The target is a biotin/lipoyl-binding protein from Bacillota, possibly a single domain of it. The site spans several strands and adjoining loops, mixing charged and hydrophobic side chains.

Target sequence: MIEVAAPRSGKIREIMVGVGDGVRHNQELLIIESPELSTLILAPETGVVERLYVTEGEQVKTGQLLAWIGISR

Starting antibody Fv: VH: EVQLQQSGAELVKPGASVKLSCTASGFTFTNLIMHWVKQRPEQGLEWIGRIKLHKNEIKYDPKFQGKATITADTSSNTAYLQLSSLTSEDTAVYYCARQYLAAYWGQGTTLTVSS VL: DIVLTQSQKFMSTSVGDRVSVTCKASQNVSELFAWYQQKPGQSPKALIYSITVRQSGVPDRFTGSGSGTDFTLTISNVQSEDLAEYFCQQANSYPWTFGGGTKLEIK

All structures and outcomes here are computed, and none is measured. Numbering runs sequentially along each chain. Heavy and light identify the antibody's chains, and contact partners belong to the target.

## Step 1: heavy E57R/Q99D

Heavy Glu57 in CDR-H2 sits near the like-charged target Glu56, and heavy Gln99 in CDR-H3 rests against Gln27. Predicted binding is improved, making this the current lead. Heavy Arg57 forms a salt bridge with Glu56, while heavy Asp99 lies near another acid, Glu28. Turning repulsion into attraction at 57 is the likelier benefit, though neither edit is tested alone.

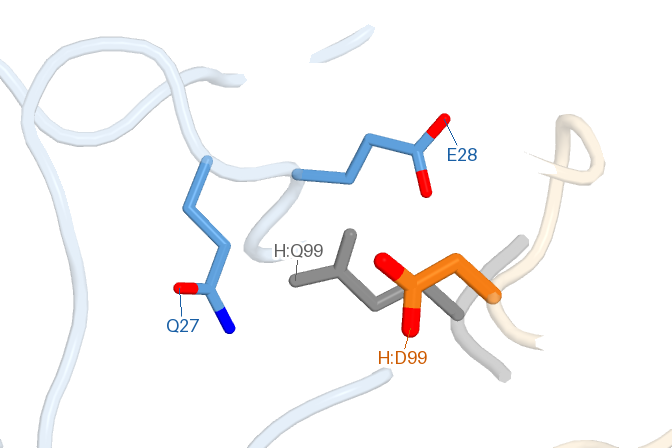
Heavy Q99D beside Gln27 and Glu28, with the old side chain gray, the new one orange and target residues blue. Only one of the repeated predictions is pictured each time, with dashes for its possible hydrogen bonds; the description keeps to bonds found in a majority of the models.

## Step 2: heavy A103L

Heavy Ala103 in CDR-H3 has no stable contact with the target. The variant scores far below the current lead. It cannot be placed reliably on the target, and the contacts do not say why.

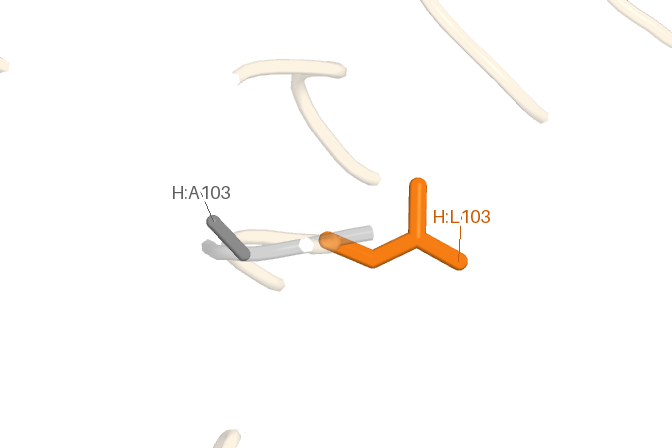
Heavy A103L overlaid on the earlier pose, with no target residue near enough to draw.

## Step 3: heavy L101P

The backbone of heavy Leu101 in CDR-H3 hydrogen-bonds to target Glu28. With proline, the design ranks far worse, and its binding pose is uncertain. Proline lacks an amide hydrogen and restricts the backbone, so it probably disrupts that bond or the loop's shape.

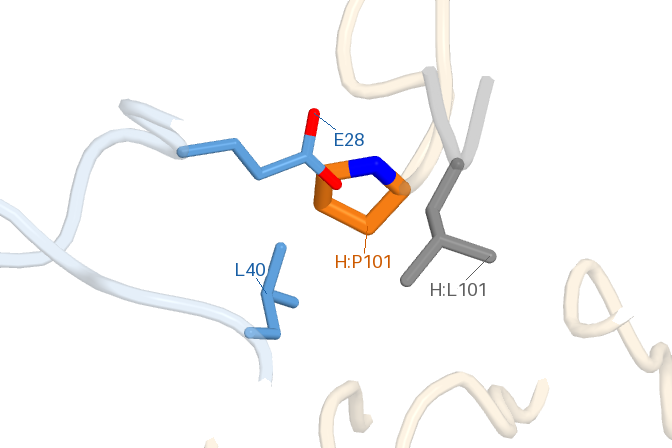
Heavy L101P overlaid on the earlier pose, near Glu28 and Leu40.

## Step 4: heavy R57K, light N92F

Heavy Arg57 pairs with target Glu56, and light Asn92 in CDR-L3 makes a backbone hydrogen bond to Arg13. Predicted binding is greatly reduced. Light Phe92 keeps its bond, but heavy Lys57 finds no lasting partner. Heavy Lys52 and Tyr100 also lose hydrogen bonds to Ile15 and Glu28, respectively. These wider losses may matter, and either edit could cause them.

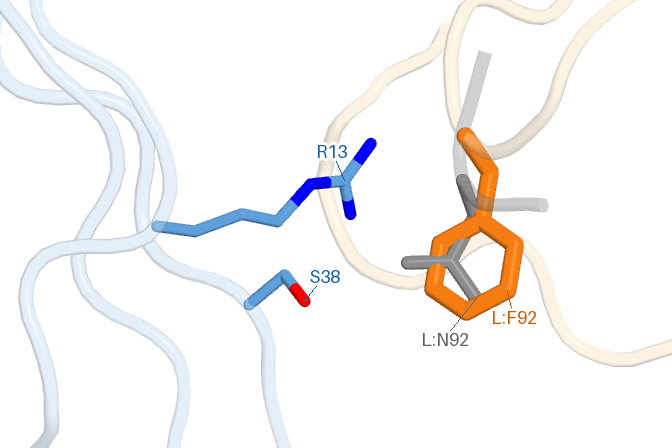
Light N92F near target Arg13 and Ser38.

## Step 5: heavy F29S/A102L

Neither heavy Phe29 in CDR-H1 nor heavy Ala102 in CDR-H3 consistently touches the target. The pair is superior by the score and becomes the current lead. Heavy Ser29 hydrogen-bonds to Asp21, which heavy Thr30 releases, and heavy Arg57 gains a salt bridge to Glu14. Heavy Leu102 stays out of contact. A small hydroxyl plausibly suits Asp21, but the leucine could help by shaping its loop.

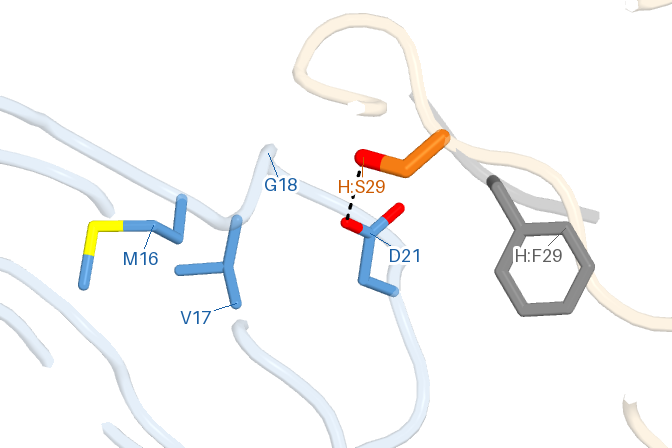
Heavy F29S near target Met16, Val17, Gly18 and Asp21.

## Step 6: heavy L101E, light S30G

Heavy Leu101 bonds to target Glu28 through its backbone, while light Ser30 in CDR-L1 lies against Ser38 and hydrogen-bonds to its backbone. This variant ranks far worse. Heavy Glu101 presses a negative charge against Glu28, and light Gly30 only grazes Leu37. Both repulsion and the missing hydroxyl may contribute.

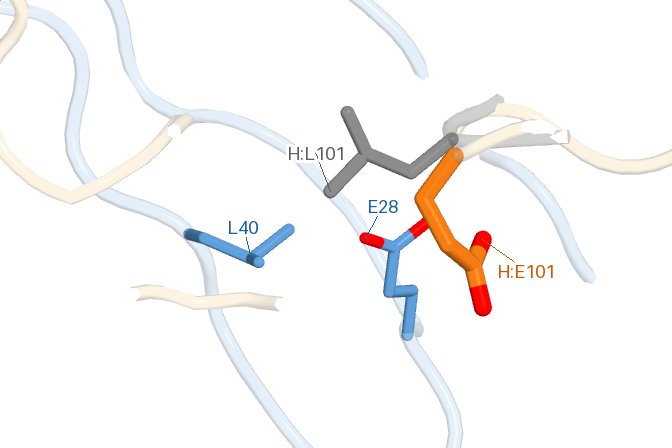
Heavy L101E near target Glu28 and Leu40.

## Step 7: heavy A103L

Heavy Ala103, still without a steady partner, is now replaced in a design carrying heavy F29S/A102L. The result scores above the current lead and takes its place. Heavy Leu103 nestles against target Glu28, while light Glu31 and Tyr49 gain contact with Thr39 and Leu42, respectively. The contrast with step 2 suggests that context matters, perhaps because neighbouring heavy Leu102 changes how the loop sits.

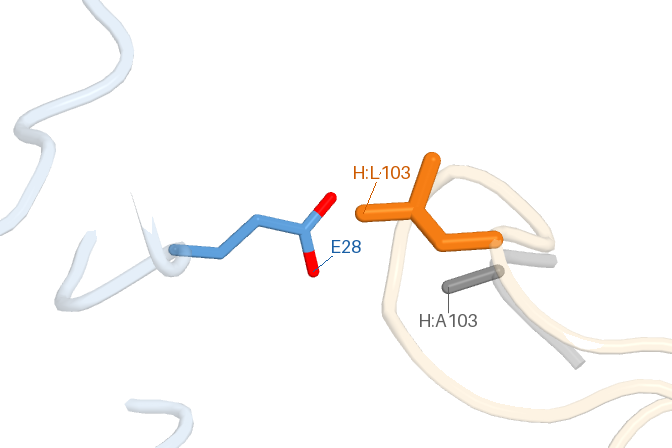
Heavy A103L beside target Glu28.

## Step 8: heavy S29I/R57H

Heavy Ser29 hydrogen-bonds to target Asp21, and heavy Arg57 pairs with Glu56. Predicted binding is essentially unchanged, so the current lead stays. Heavy Ile29 leans on Met16 and Asp21, heavy Thr30 regains hydrogen bonds to Asp21, and heavy His57 loses the salt bridge. Gains and losses may cancel.

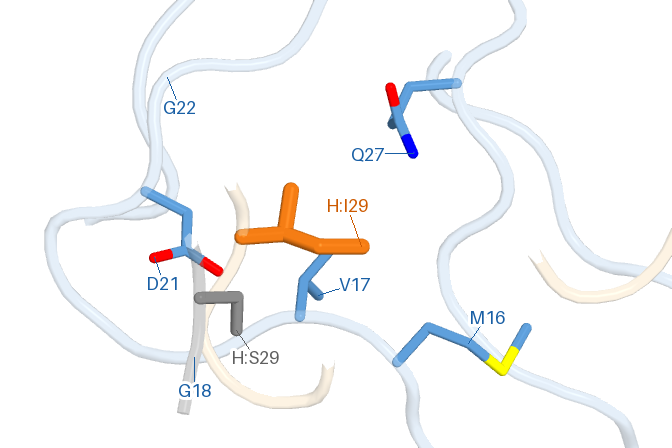
Heavy S29I near target Met16, Val17, Gly18 and Asp21.

## Step 9: heavy N31Y

Heavy Asn31 in CDR-H1 touches target Met16 and Val17 and hydrogen-bonds to the Val17 backbone. Tyrosine ranks about level and is not kept. It touches both residues and makes a backbone bond with Met16, while heavy Phe27 gains contacts. Lost hydrogen bonds from heavy Ser29 and light Glu31 may offset this.

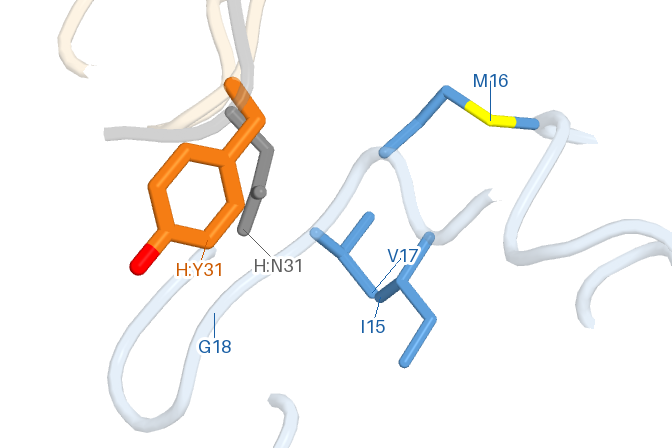
Heavy N31Y near target Ile15, Met16, Val17 and Gly18.

## Step 10: light V53N

Light Val53 in CDR-L2 rests against target Asn26. The edit is inferior by the score. Light Asn53 only brushes Asn26 and Leu42, suggesting that a branched hydrophobic side chain fits this spot more snugly.

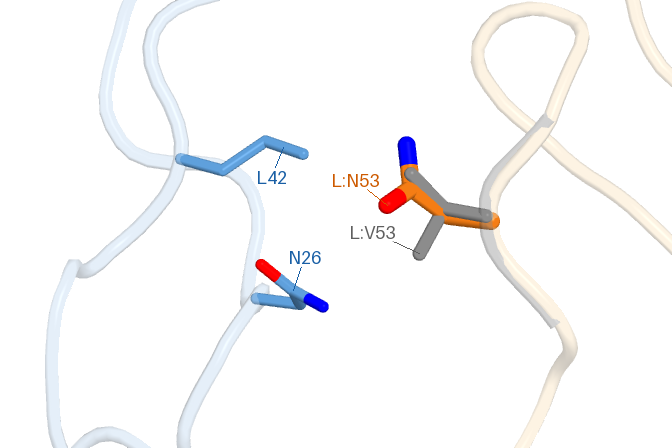
Light V53N near target Asn26 and Leu42.

## Step 11: heavy Y100F, light L32S

Heavy Tyr100 in CDR-H3 hydrogen-bonds to target Arg13, lies against Glu14, Met16 and Ile31, and bonds to Glu28 through its backbone. Light Leu32 in CDR-L1 also touches Ile31. Together the edits greatly reduce predicted binding. Heavy Phe100 keeps those contacts except the Arg13 bond, and light Ser32 leaves Ile31. Either the missing hydroxyl or the lost hydrophobic contact could be responsible.

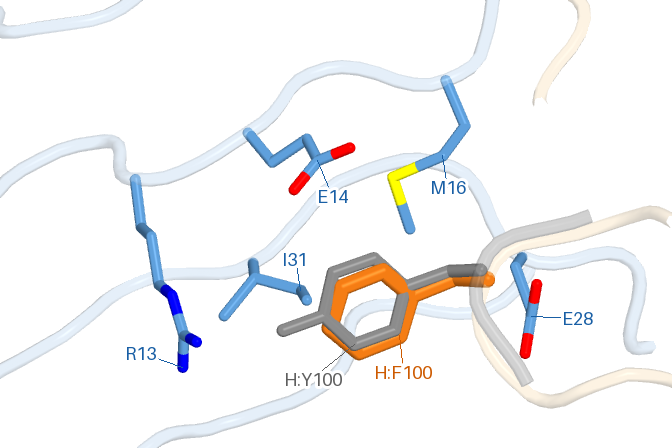
Heavy Y100F among target Arg13, Glu14, Met16, Glu28 and Ile31.

## Step 12: light V53I

This edit lengthens light Val53, which contacts target Asn26, by one carbon. The design scores about the same, and valine is retained. Light Ile53 reaches Leu42 as well as Asn26, so the extra bulk seems tolerated without a clear benefit.

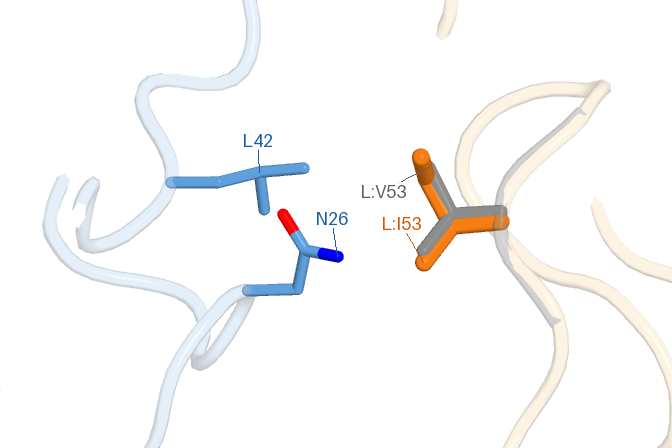
Light V53I near target Asn26 and Leu42.

## Step 13: heavy Y100R

Arginine replaces heavy Tyr100, with its bond to target Arg13 and its ring against Glu14, Met16 and Ile31. The variant ranks far worse. Heavy Arg100 forms a salt bridge with Glu14 but brings a like charge near Arg13. Heavy Arg50 loses its own bridge to Glu14, and heavy Lys52 loses Ile15 and Glu56. The added cation apparently upsets an existing charge network.

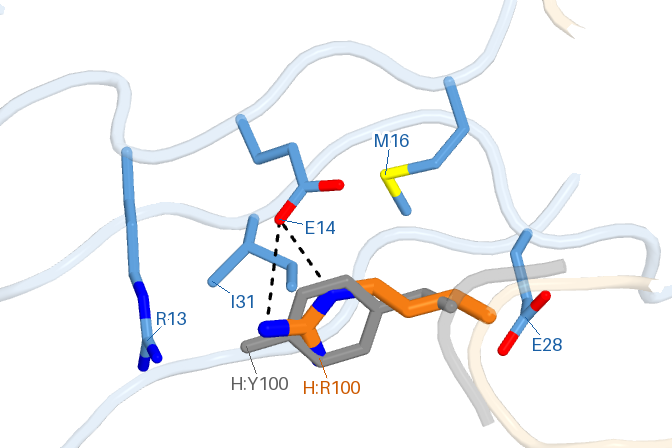
Heavy Y100R among target Arg13, Glu14, Met16, Glu28 and Ile31.

## Step 14: heavy Y100F, light V53R

Heavy Tyr100 hydrogen-bonds to target Arg13, and light Val53 sits against Asn26. The combination scores far below the current lead. Heavy Phe100 again lacks the Arg13 bond, and light Arg53 trades Asn26 for Leu42. Every replacement tried at heavy 100 loses that bond and fares poorly, which points to the hydroxyl, although Y100F is never tested alone.

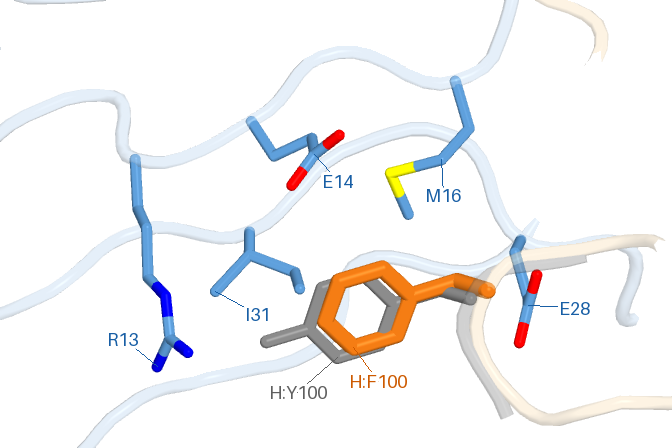
Heavy Y100F surrounded by target Arg13, Glu14, Met16, Glu28 and Ile31.

## Step 15: light L32V/Y94S

Light Leu32 contacts target Ile31, while light Tyr94 in CDR-L3 just skims Glu14. Predicted binding is reduced. Light Val32 only grazes Ser38, and light Ser94 has no stable contact. As in step 11, a shorter residue at 32 misses Ile31, a plausible cost, though losing the tyrosine may also count.

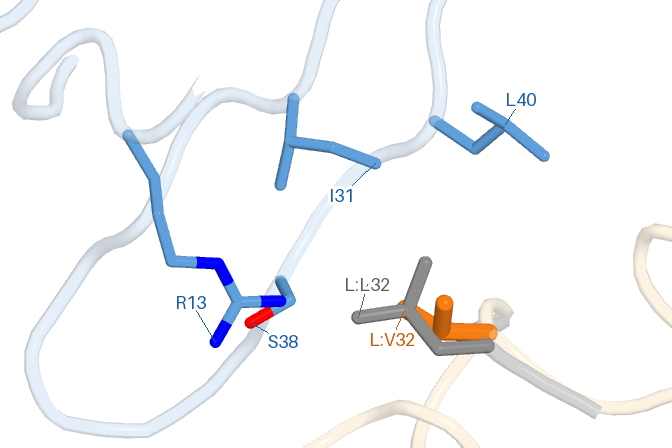
Light L32V near target Arg13, Ile31, Ser38 and Leu40.

## The resulting design

The best design comes from step 7 and carries heavy F29S/E57R/Q99D/A102L/A103L. It ranks far better than the start, with a confidently predicted interface.

Final sequence: VH: EVQLQQSGAELVKPGASVKLSCTASGFTSTNLIMHWVKQRPEQGLEWIGRIKLHKNRIKYDPKFQGKATITADTSSNTAYLQLSSLTSEDTAVYYCARDYLLLYWGQGTTLTVSS VL: DIVLTQSQKFMSTSVGDRVSVTCKASQNVSELFAWYQQKPGQSPKALIYSITVRQSGVPDRFTGSGSGTDFTLTISNVQSEDLAEYFCQQANSYPWTFGGGTKLEIK

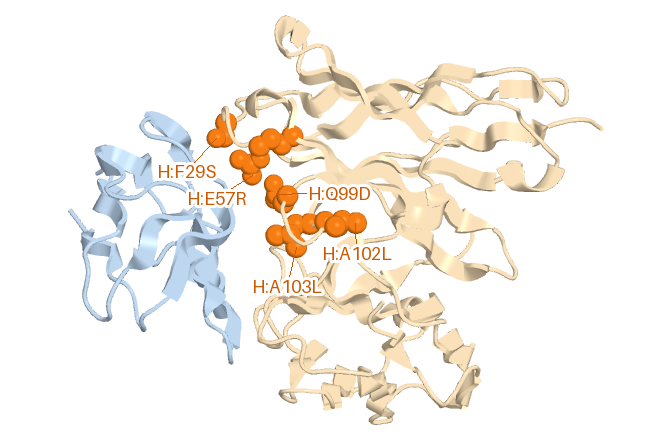
The final complex, target pale blue and binder pale orange, with side chains that differ from the start as orange spheres.

## What the target wants

The predictions favor tyrosine at heavy 100, with its ring against target Met16 and Ile31 and its hydroxyl toward Arg13. Basic residues at heavy 50, 52 and 57 complement Glu14 and Glu56. Leucines suit heavy 101 and 103 beside Glu28, the latter only once heavy F29S/A102L is present. In the light chain, the predictions favor leucine at 32, valine or isoleucine at 53, and probably serine at 30. Heavy 29 and 31 appear more tolerant.

They disfavor proline at heavy 101, arginine at heavy 100 and asparagine at light 53. On evidence from paired edits, it also seems best to avoid an acid at heavy 101, removal of the heavy Tyr100 hydroxyl, and shortening light Leu32.